The target is an aldehyde-activating protein from Erythrobacteraceae.

Target sequence: MKGTCPCGGVTVTVLRKPEFLNSCNCTLCFRLGGLWGYYAPSEVTVEGETKAFIRDDIEQFLQTNFCPTCSATVSWTSLKPYDRMGLNMRLFDPDELVGLPIRFPDGRADEGEGERPPARHEEVLFALDAPF

Starting antibody Fv, numbered sequentially along each chain: VH: QVQLVQSGAEVKKPGASVKVSCKASGYTFTDYEMNWVRQAPGQGLEWMGLINVLFGTTNYAQKLQGRVTMTTDTSTSTAYMELRSLRSDDTAVYYCARSRLSGLPDYWGQGTLVTVSS VL: DIQMTQSPSSLSASVGDRVTITCKASQNVGIFLGWYQQKPGKAPKRLIYSTSKLQSGVPSRFSGSGSGTEFTLTISNLQPEDFATYYCQQTYLYPYTFGQGTKLEIK

Predicted structure:
């Protein structure tokens, strides 16, 4: 399956659907509008150039990668070698996401290295006419 | 309250195998990686490897590659570490320890003494 | 493998002292460095993660600093309960290696 930023400058390709979509509401994810699918970096092919953003107000474990032309957030990647990354599944045709479970972590309450707070909402299935 | 409760001490002969269990409670087991760290008597800490509980993927210290297997049972929130072809220098306390984003274990089990002697 | 070298290997200090323990990495580990305290017969306890972040419940007399290849744990106003062995650990690249340890003894 293939996702593209709005201007077409960045394309991402994977060979499988994610097991779930992660709708995080932490300060970063809420402002970026990320809807995350998780992959090993070796599963992801990226065409086009991205720029990185690293927050300086919390722990710096990851960077987000965005299209420098249209500003769309494409992915997050670790600031160290790591066996997982996140793709912003909003770059994909929404029809390809129908039926995937959506998890609603409470990222606003999550301090990172402590206990993960309870989910802010029960899981639902992605649908074109429902919240995500 | 977070707890990691390990199986009891074991005495083994060279060439045998040992499987140490680590039962987790008080948190969502699949949100964390499980590390295994050992400490020989009077010595420092040695990282053995970890398992990503959500994805089932493992990473082992190269010196243990081929002798160690780390697994989980998510239905019982239990992690396992099996070390095969035991040698006397495998005598150590074995710890399980969970980690999240930083990769640095924040909560540790009580330790399991494995003694390898002929 | 990334080698972590602590110095000193041991030191003696008095209650109320300020001590500094150094950890050197054989290559750049960014901020992926933590500090542990271990008392005899006990599991290690995380003090510091991500170089300088204090674990909840750890007294503020503990602090961490550094970046890249050189890192420092500072303990101010030493208390009787601080006499223990201290380890650094890097979590940049597998294997996630520890330093050899620093034993802090009462003078």
């Amino acid at each position: 399956m293939k996702g593209t930023c709005p201007c077409g400058g960045v394309t991402v390709t994977v060979l499988r659907k994610p097991e779930f979509l992660n709708s995080c509401n932490c300060t970063l994810c809420f402002r970026l509008g990320g809807l995350w699918g998780y992959y090993a970096p070796s599963e992801v092919t990226v065409e086009g150039e991205t720029k990185a953003f690293i927050r300086d107000d919390i722990e710096q474990f990851l960077q987000t990668n965005f299209c420098p032309t249209c500003s769309a957030t494409v992915s997050w990647t670790s600031l160290k070698p790591y066996d997982r990354m996140g793709l912003n599944m909003r770059l994909f045709d929404p029809d390809e996401l129908v039926g995937l479970p959506i998890r609603f972590p409470d990222g606003r309450a999550d301090e990172g290295e402590g206990e993960r707070p309870p989910a802010r909402h029960e899981e639902v299935l992605f649908a074109l006419d429902a919240p995500f | 309250q977070v707890q990691l409760v390990q199986s009891g001490a074991e005495v083994k002969k060279p060439g045998a195998s040992v499987k140490v269990s680590c039962k987790a409670s008080g948190y969502t087991f699949t949100d964390y990686e499980m590390n295994w760290v050992r400490q020989a008597p009077g010595q420092g800490l040695e990282w053995m490897g970890l398992i990503n509980v959500l994805f089932g993927t493992t990473n082992y210290a190269q010196k243990l590659q081929g002798r160690v297997t780390m697994t989980t049972d998510t239905s019982t929130s239990t992690a396992y570490m099996e070390l095969r072809s035991l040698r006397s220098d495998d005598t150590a306390v074995y710890y399980c320890a969970r980690s999240r984003l930083s990769g640095l274990p924040d909560y540790w089990g009580q330790g399991t003494l494995v003694t390898v002697s002929s | 493998d990334i080698q972590m070298t602590q110095s000193p290997s041991s030191l003696s200090a008095s209650v109320g002292d300020r001590v500094t323990i150094t950890c050197k990495a054989s290559q750049n580990v960014g901020i992926f460095l933590g500090w542990y305290q271990q008392k005899p017969g006990k599991a290690p306890k995380r003090l510091i993660y991500s170089t300088s972040k204090l674990q909840s419940g750890v007294p503020s007399r503990f602090s961490g600093s550094g970046s890249g290849t050189e890192f420092t744990l500072t303990i101010s106003n030493l208390q009787p309960e601080d006499f223990a062995t201290y380890y650094c650990q890097q979590t940049y690249l597998y294997p996630y290696t520890f330093g050899q340890g620093t034993k802090l003894e009462i003078k």

All structures and binding outcomes here are computed predictions, and none has been checked by experiment.

In our computational screen, heavy-chain T57R/S102N is predicted to weaken binding sharply. In the starting design, our baseline, T57 in CDR-H2 hydrogen bonds to target D83, while S102 in CDR-H3 rests against target F61 and hydrogen bonds to E113. The variant yields no reliable bound structure, so its contacts are unknown. Both new side chains are larger and could crowd the interface, but this pair alone cannot show which is responsible. The baseline stays.

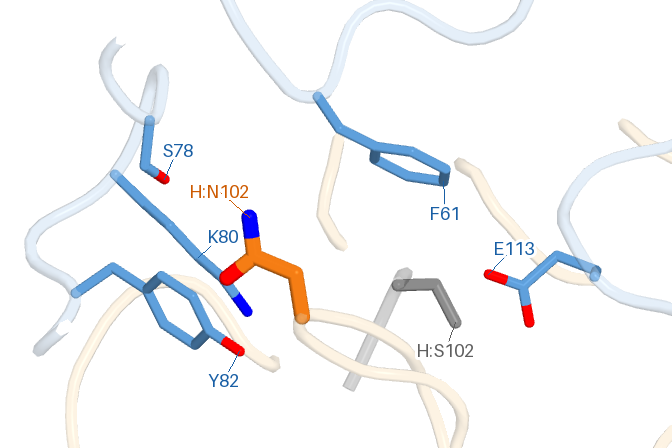
Heavy-chain S102N, laid onto the earlier design's pose near target F61, K80, Y82 and E113, with the old side chain gray, the new one orange and target residues blue. These views use one predicted model apiece and draw its polar contacts as dashes; a bond that most other predictions lack is treated as absent in the text.

The binder with light-chain Y92F should bind about as avidly as the baseline, according to the prediction. Y92 in CDR-L3 lies against target K80 and P81. Phenylalanine keeps the ring and the K80 contact but loses touch with P81, which suggests the hydroxyl contributes little here. The substitution is not kept.

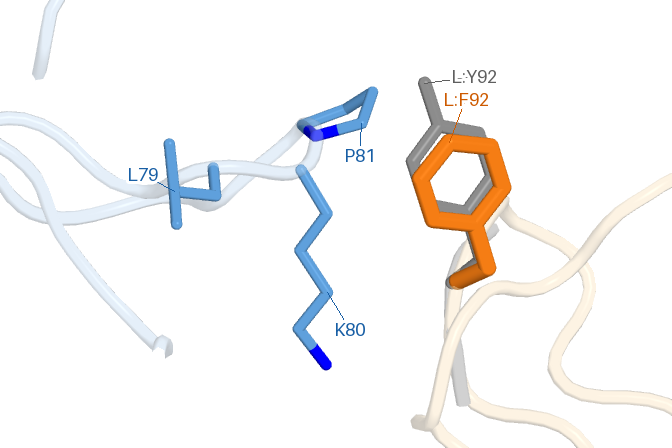
Light-chain Y92F beside target L79, K80 and P81.

The predicted consequence of light-chain I31L is preserved binding. I31 in CDR-L1 leans on target Q60, whereas leucine makes no lasting target contact. Elsewhere, heavy-chain E33 trades an unfavorable approach to target D83 for a hydrogen bond to Y82. Either the Q60 contact matters little or these changes offset each other, and the baseline is unchanged.

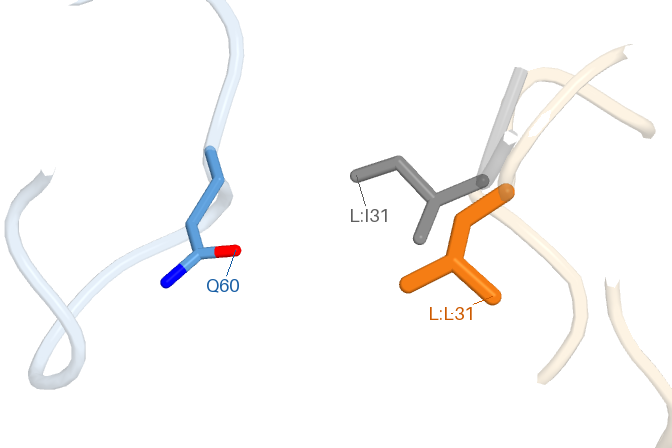
Light-chain I31L beside target Q60.

Heavy-chain R100G/L101P is predicted to weaken binding greatly. In CDR-H3, R100 forms a salt bridge with target D110, hydrogen bonds to the backbone of G112 and G114, and lies against R116. L101 touches target F61 and G112. No dependable complex emerges for the variant. Glycine removes the charged side chain, and proline restricts the backbone and removes its amide hydrogen, so either could disrupt the loop. The pair is discarded.

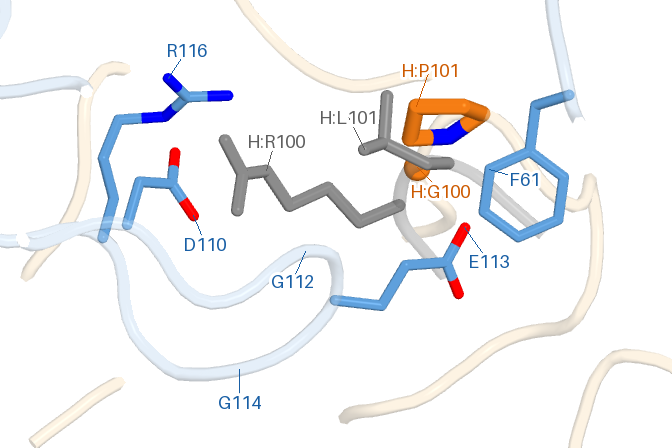
Heavy-chain R100G/L101P with target F61, D110, G112, G114 and R116.

With light-chain Y92E, the binder is expected to hold the target about as well as the baseline does. Glutamate only grazes target K80 and P81, where tyrosine sat against both, and it forms no salt bridge with the lysine. Meanwhile, heavy-chain F55 picks up target A40 and D83, and heavy-chain E33 moves from near target D83 to touch Y82. Those gains may compensate for the missing ring. Y92 stays.

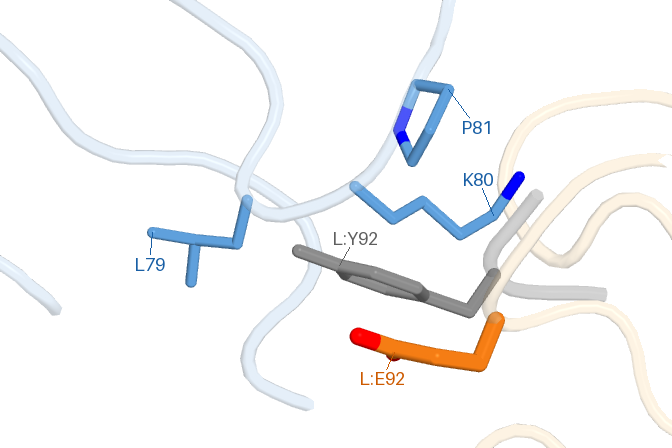
Light-chain Y92E next to target L79, K80 and P81.

The computed consequence of heavy-chain R98K with light-chain F32L is much weaker binding. R98 in CDR-H3 pairs with target E115, and F32 in CDR-L1 nestles against target F61, L79 and K80. The variant cannot be placed on the target with confidence. Lysine keeps the charge with less reach, while leucine stays hydrophobic but lacks the broad aromatic face. Either loss could matter, and neither substitution is carried forward.

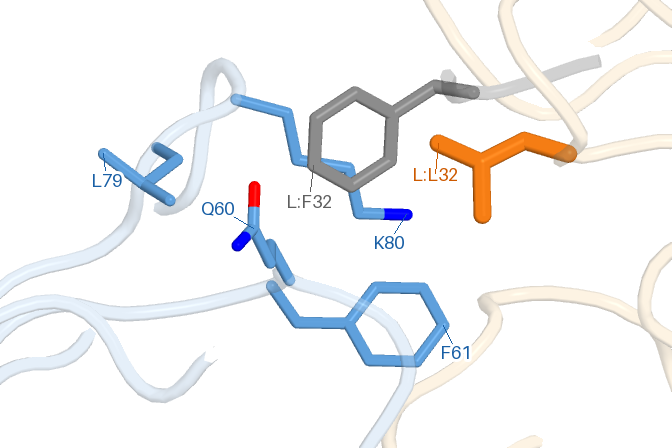
Light-chain F32L near target Q60, F61, L79 and K80.

In the screen, heavy-chain S102N alone is predicted to leave binding essentially unchanged. Asparagine keeps target F61, gives up the hydrogen bonds to E113, and gains contact with K80 and Y82, including a backbone hydrogen bond to K80. The Fv repositions: heavy-chain D31 loses target R116, but heavy-chain Y32 finds target D110 and CDR-H3 reaches E59. This implicates T57R, alone or in combination, in the first variant's result. The baseline stands.

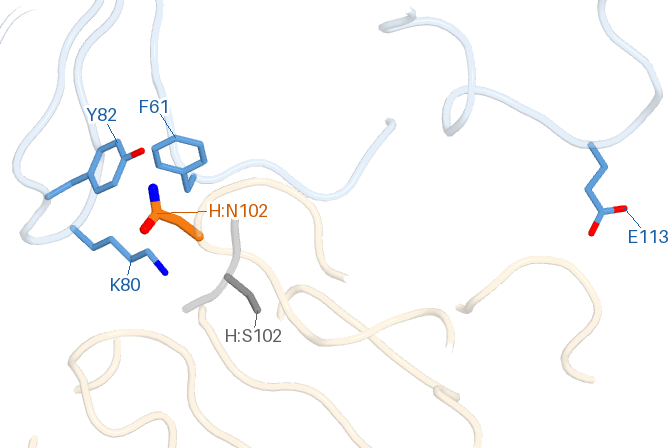
Heavy-chain S102N among target F61, K80, Y82 and E113.

The binder with heavy-chain S102D is modelled to bind about as avidly as the baseline. Like asparagine, aspartate retains target F61 and swaps the E113 hydrogen bonds for a backbone bond to K80. Nearby, heavy-chain R98 loses target E115 but finds the G114 backbone. Position 102 seems to accept several small polar residues, perhaps because its backbone does part of the work. S102 is retained.

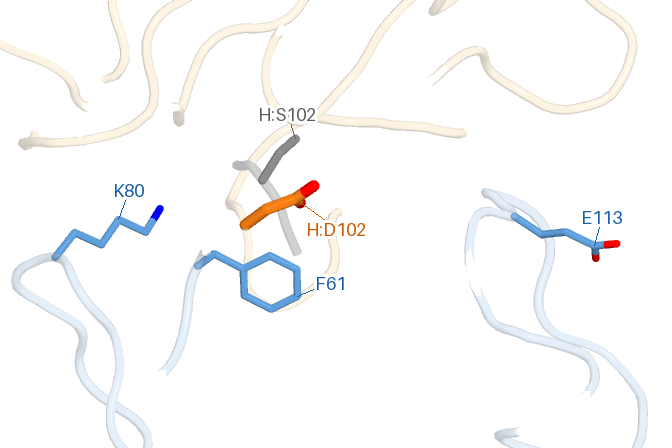
Heavy-chain S102D with target F61, K80 and E113.

The predicted result of light-chain G30D is little change in binding. Neither glycine nor aspartate at this CDR-L1 position touches the target consistently. The Fv does settle differently, with heavy-chain N52 and L54 reaching target Y82 and F20 as heavy-chain D31 leaves target R116. Local contacts do not explain that movement, and the substitution is not adopted.

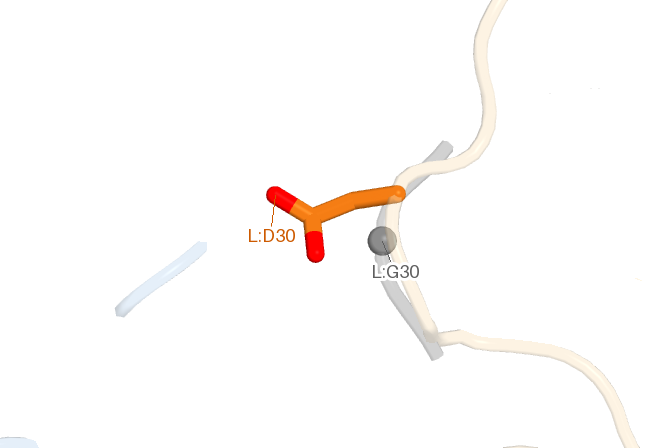
Light-chain G30D, with no target residue close enough to be drawn.

Heavy-chain R100K is predicted to strengthen binding. Arginine engaged target D110, G112 and G114, but also sat against the like-charged R116. Lysine simply hydrogen bonds to the D110 backbone, and the Fv moves. Heavy-chain E33 leaves target D83 to bond with Y82, heavy-chain L54 meets target F20, and light-chain R46 pairs with target E59, although heavy-chain R98 loses target E115. Relief of charge repulsion and a better overall fit may outweigh the lost bonds. This variant becomes the baseline.

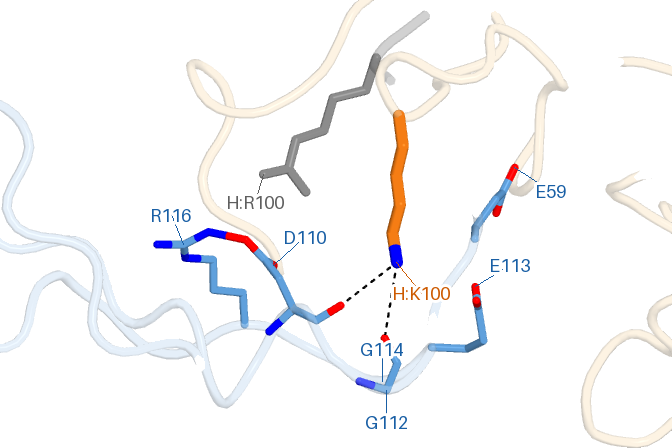
Heavy-chain R100K with target E59, D110, G112, G114 and R116.

The binder with heavy-chain N52D and light-chain I31N is expected to bind more avidly than this new baseline. In CDR-H2, N52 hydrogen bonds to target Y82. Aspartate, nearly identical in shape, keeps that bond and adds a salt bridge with target R84. Light-chain N31 only brushes target Q60, and heavy-chain E33 loses its bond to target Y82. The salt bridge is a plausible source of the gain, though the pair does not isolate it. Both substitutions join R100K in the baseline.

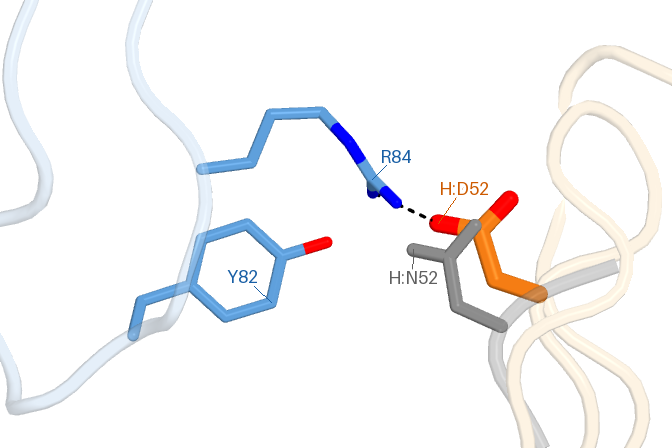
Heavy-chain N52D beside target Y82 and R84.

The modelled consequence of light-chain F32Q/T91Q is greatly weakened binding. Q32 hydrogen bonds to target K80 and the Q60 backbone, but abandons the F61 and L79 contacts that phenylalanine made. In CDR-L3, Q91 keeps threonine's backbone bond to target K80. Heavy-chain L101 loses its own bond to that lysine, and heavy-chain S102 turns from target E59 toward F61 and Y82. Polar bonds may be a poor substitute for covering a hydrophobic patch, though the bulkier Q91 could also contribute. The baseline holds.

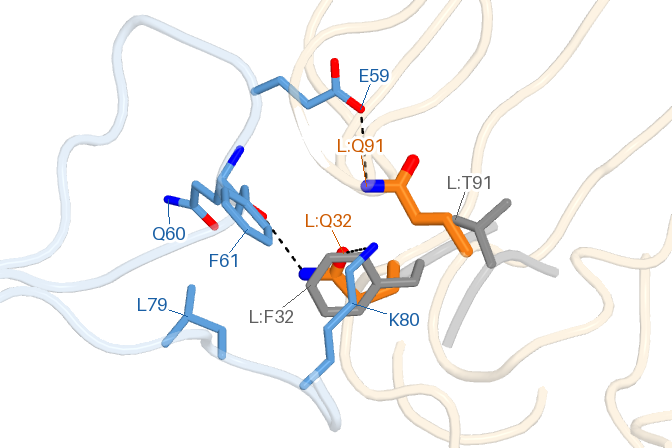
Light-chain F32Q/T91Q with target E59, Q60, F61, L79 and K80.

In the screen, light-chain Y92L is predicted to weaken binding markedly. Leucine still touches target K80 and P81, as tyrosine did. The losses are remote, in CDR-H1: heavy-chain T30 lets go of target R103, and heavy-chain D31 of target P105 and D106. The local contacts do not account for this. Since glutamate was tolerated on the earlier baseline, we cannot conclude that this position always needs a ring. Y92 remains.

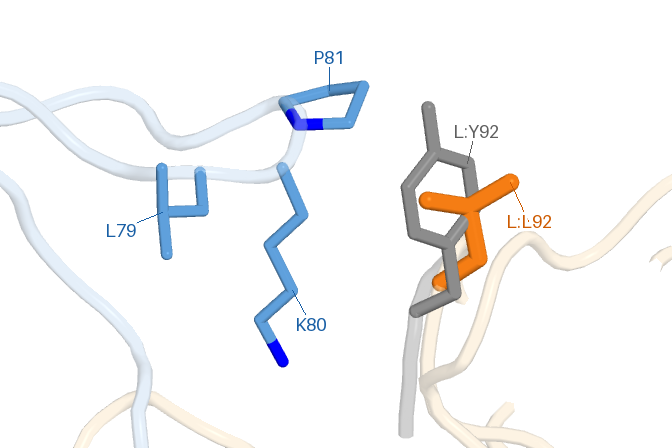
Light-chain Y92L against target L79, K80 and P81.

The binder with the reversion heavy-chain D52N is predicted to bind far less avidly than the baseline. Asparagine keeps the hydrogen bond to target Y82 but loses the salt bridge with R84. The Fv also shifts, and CDR-H1 again loses contacts with target R103, P105 and D106. Because light-chain N31 is still present, this isolates the value of D52, whose charge probably helps anchor the heavy chain. The reversion is dropped.

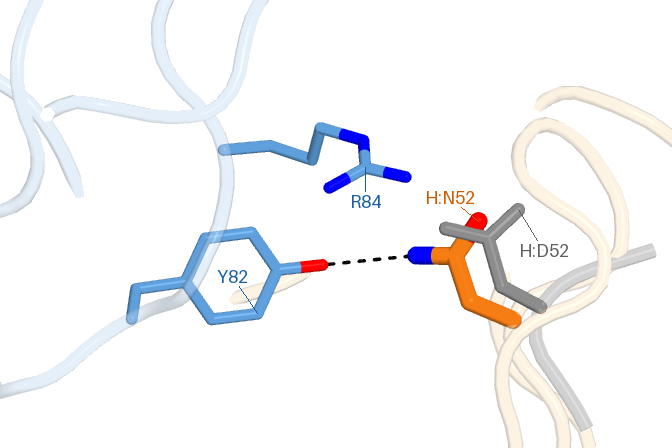
Heavy-chain D52N beside target Y82 and R84.

The best design overall carries heavy-chain N52D/R100K and light-chain I31N. It is predicted to bind far better than the start, with moderate confidence in the modelled interface.

Final sequence: VH: QVQLVQSGAEVKKPGASVKVSCKASGYTFTDYEMNWVRQAPGQGLEWMGLIDVLFGTTNYAQKLQGRVTMTTDTSTSTAYMELRSLRSDDTAVYYCARSKLSGLPDYWGQGTLVTVSS VL: DIQMTQSPSSLSASVGDRVTITCKASQNVGNFLGWYQQKPGKAPKRLIYSTSKLQSGVPSRFSGSGSGTEFTLTISNLQPEDFATYYCQQTYLYPYTFGQGTKLEIK

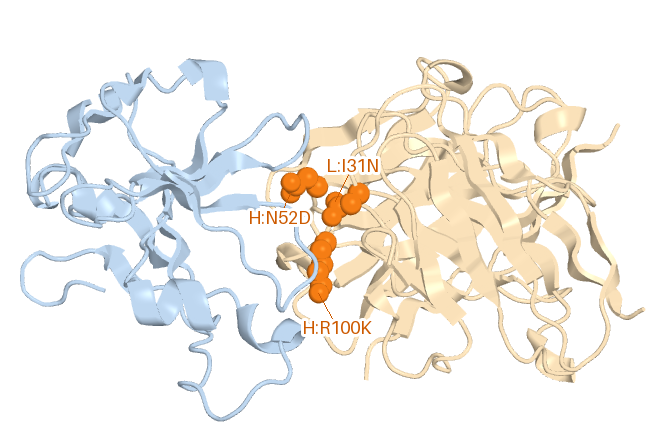
The whole final complex, with the target pale blue, the binder pale orange and side chains that differ from the start as orange spheres.

For this target, the predictions favor aspartate at heavy-chain 52, facing target Y82 and R84, and lysine over arginine at heavy-chain 100, which pairs with target D110 in the final model. Around them, hydrophobic heavy-chain L54 and F55 cover target F20, heavy-chain T30 and D31 hold target R103, and light-chain R46 pairs with target E59, though these positions were never varied.

The target loop from L79 to Y82 appears to want both nonpolar cover and hydrogen bonds to K80. Light-chain F32 and Y92 and heavy-chain L101 supply the cover, while light-chain T91 and Y96 and the CDR-H3 backbone supply the bonds. Light-chain 30 and 31 look permissive, as does heavy-chain 102 for small polar residues, at least in the starting design.

The predictions argue against neutralizing heavy-chain D52, putting leucine at light-chain 92, or combining glycine and proline at heavy-chain 100 and 101. Heavy-chain T57R and replacements for light-chain F32 also look risky, although they were tested only alongside other substitutions.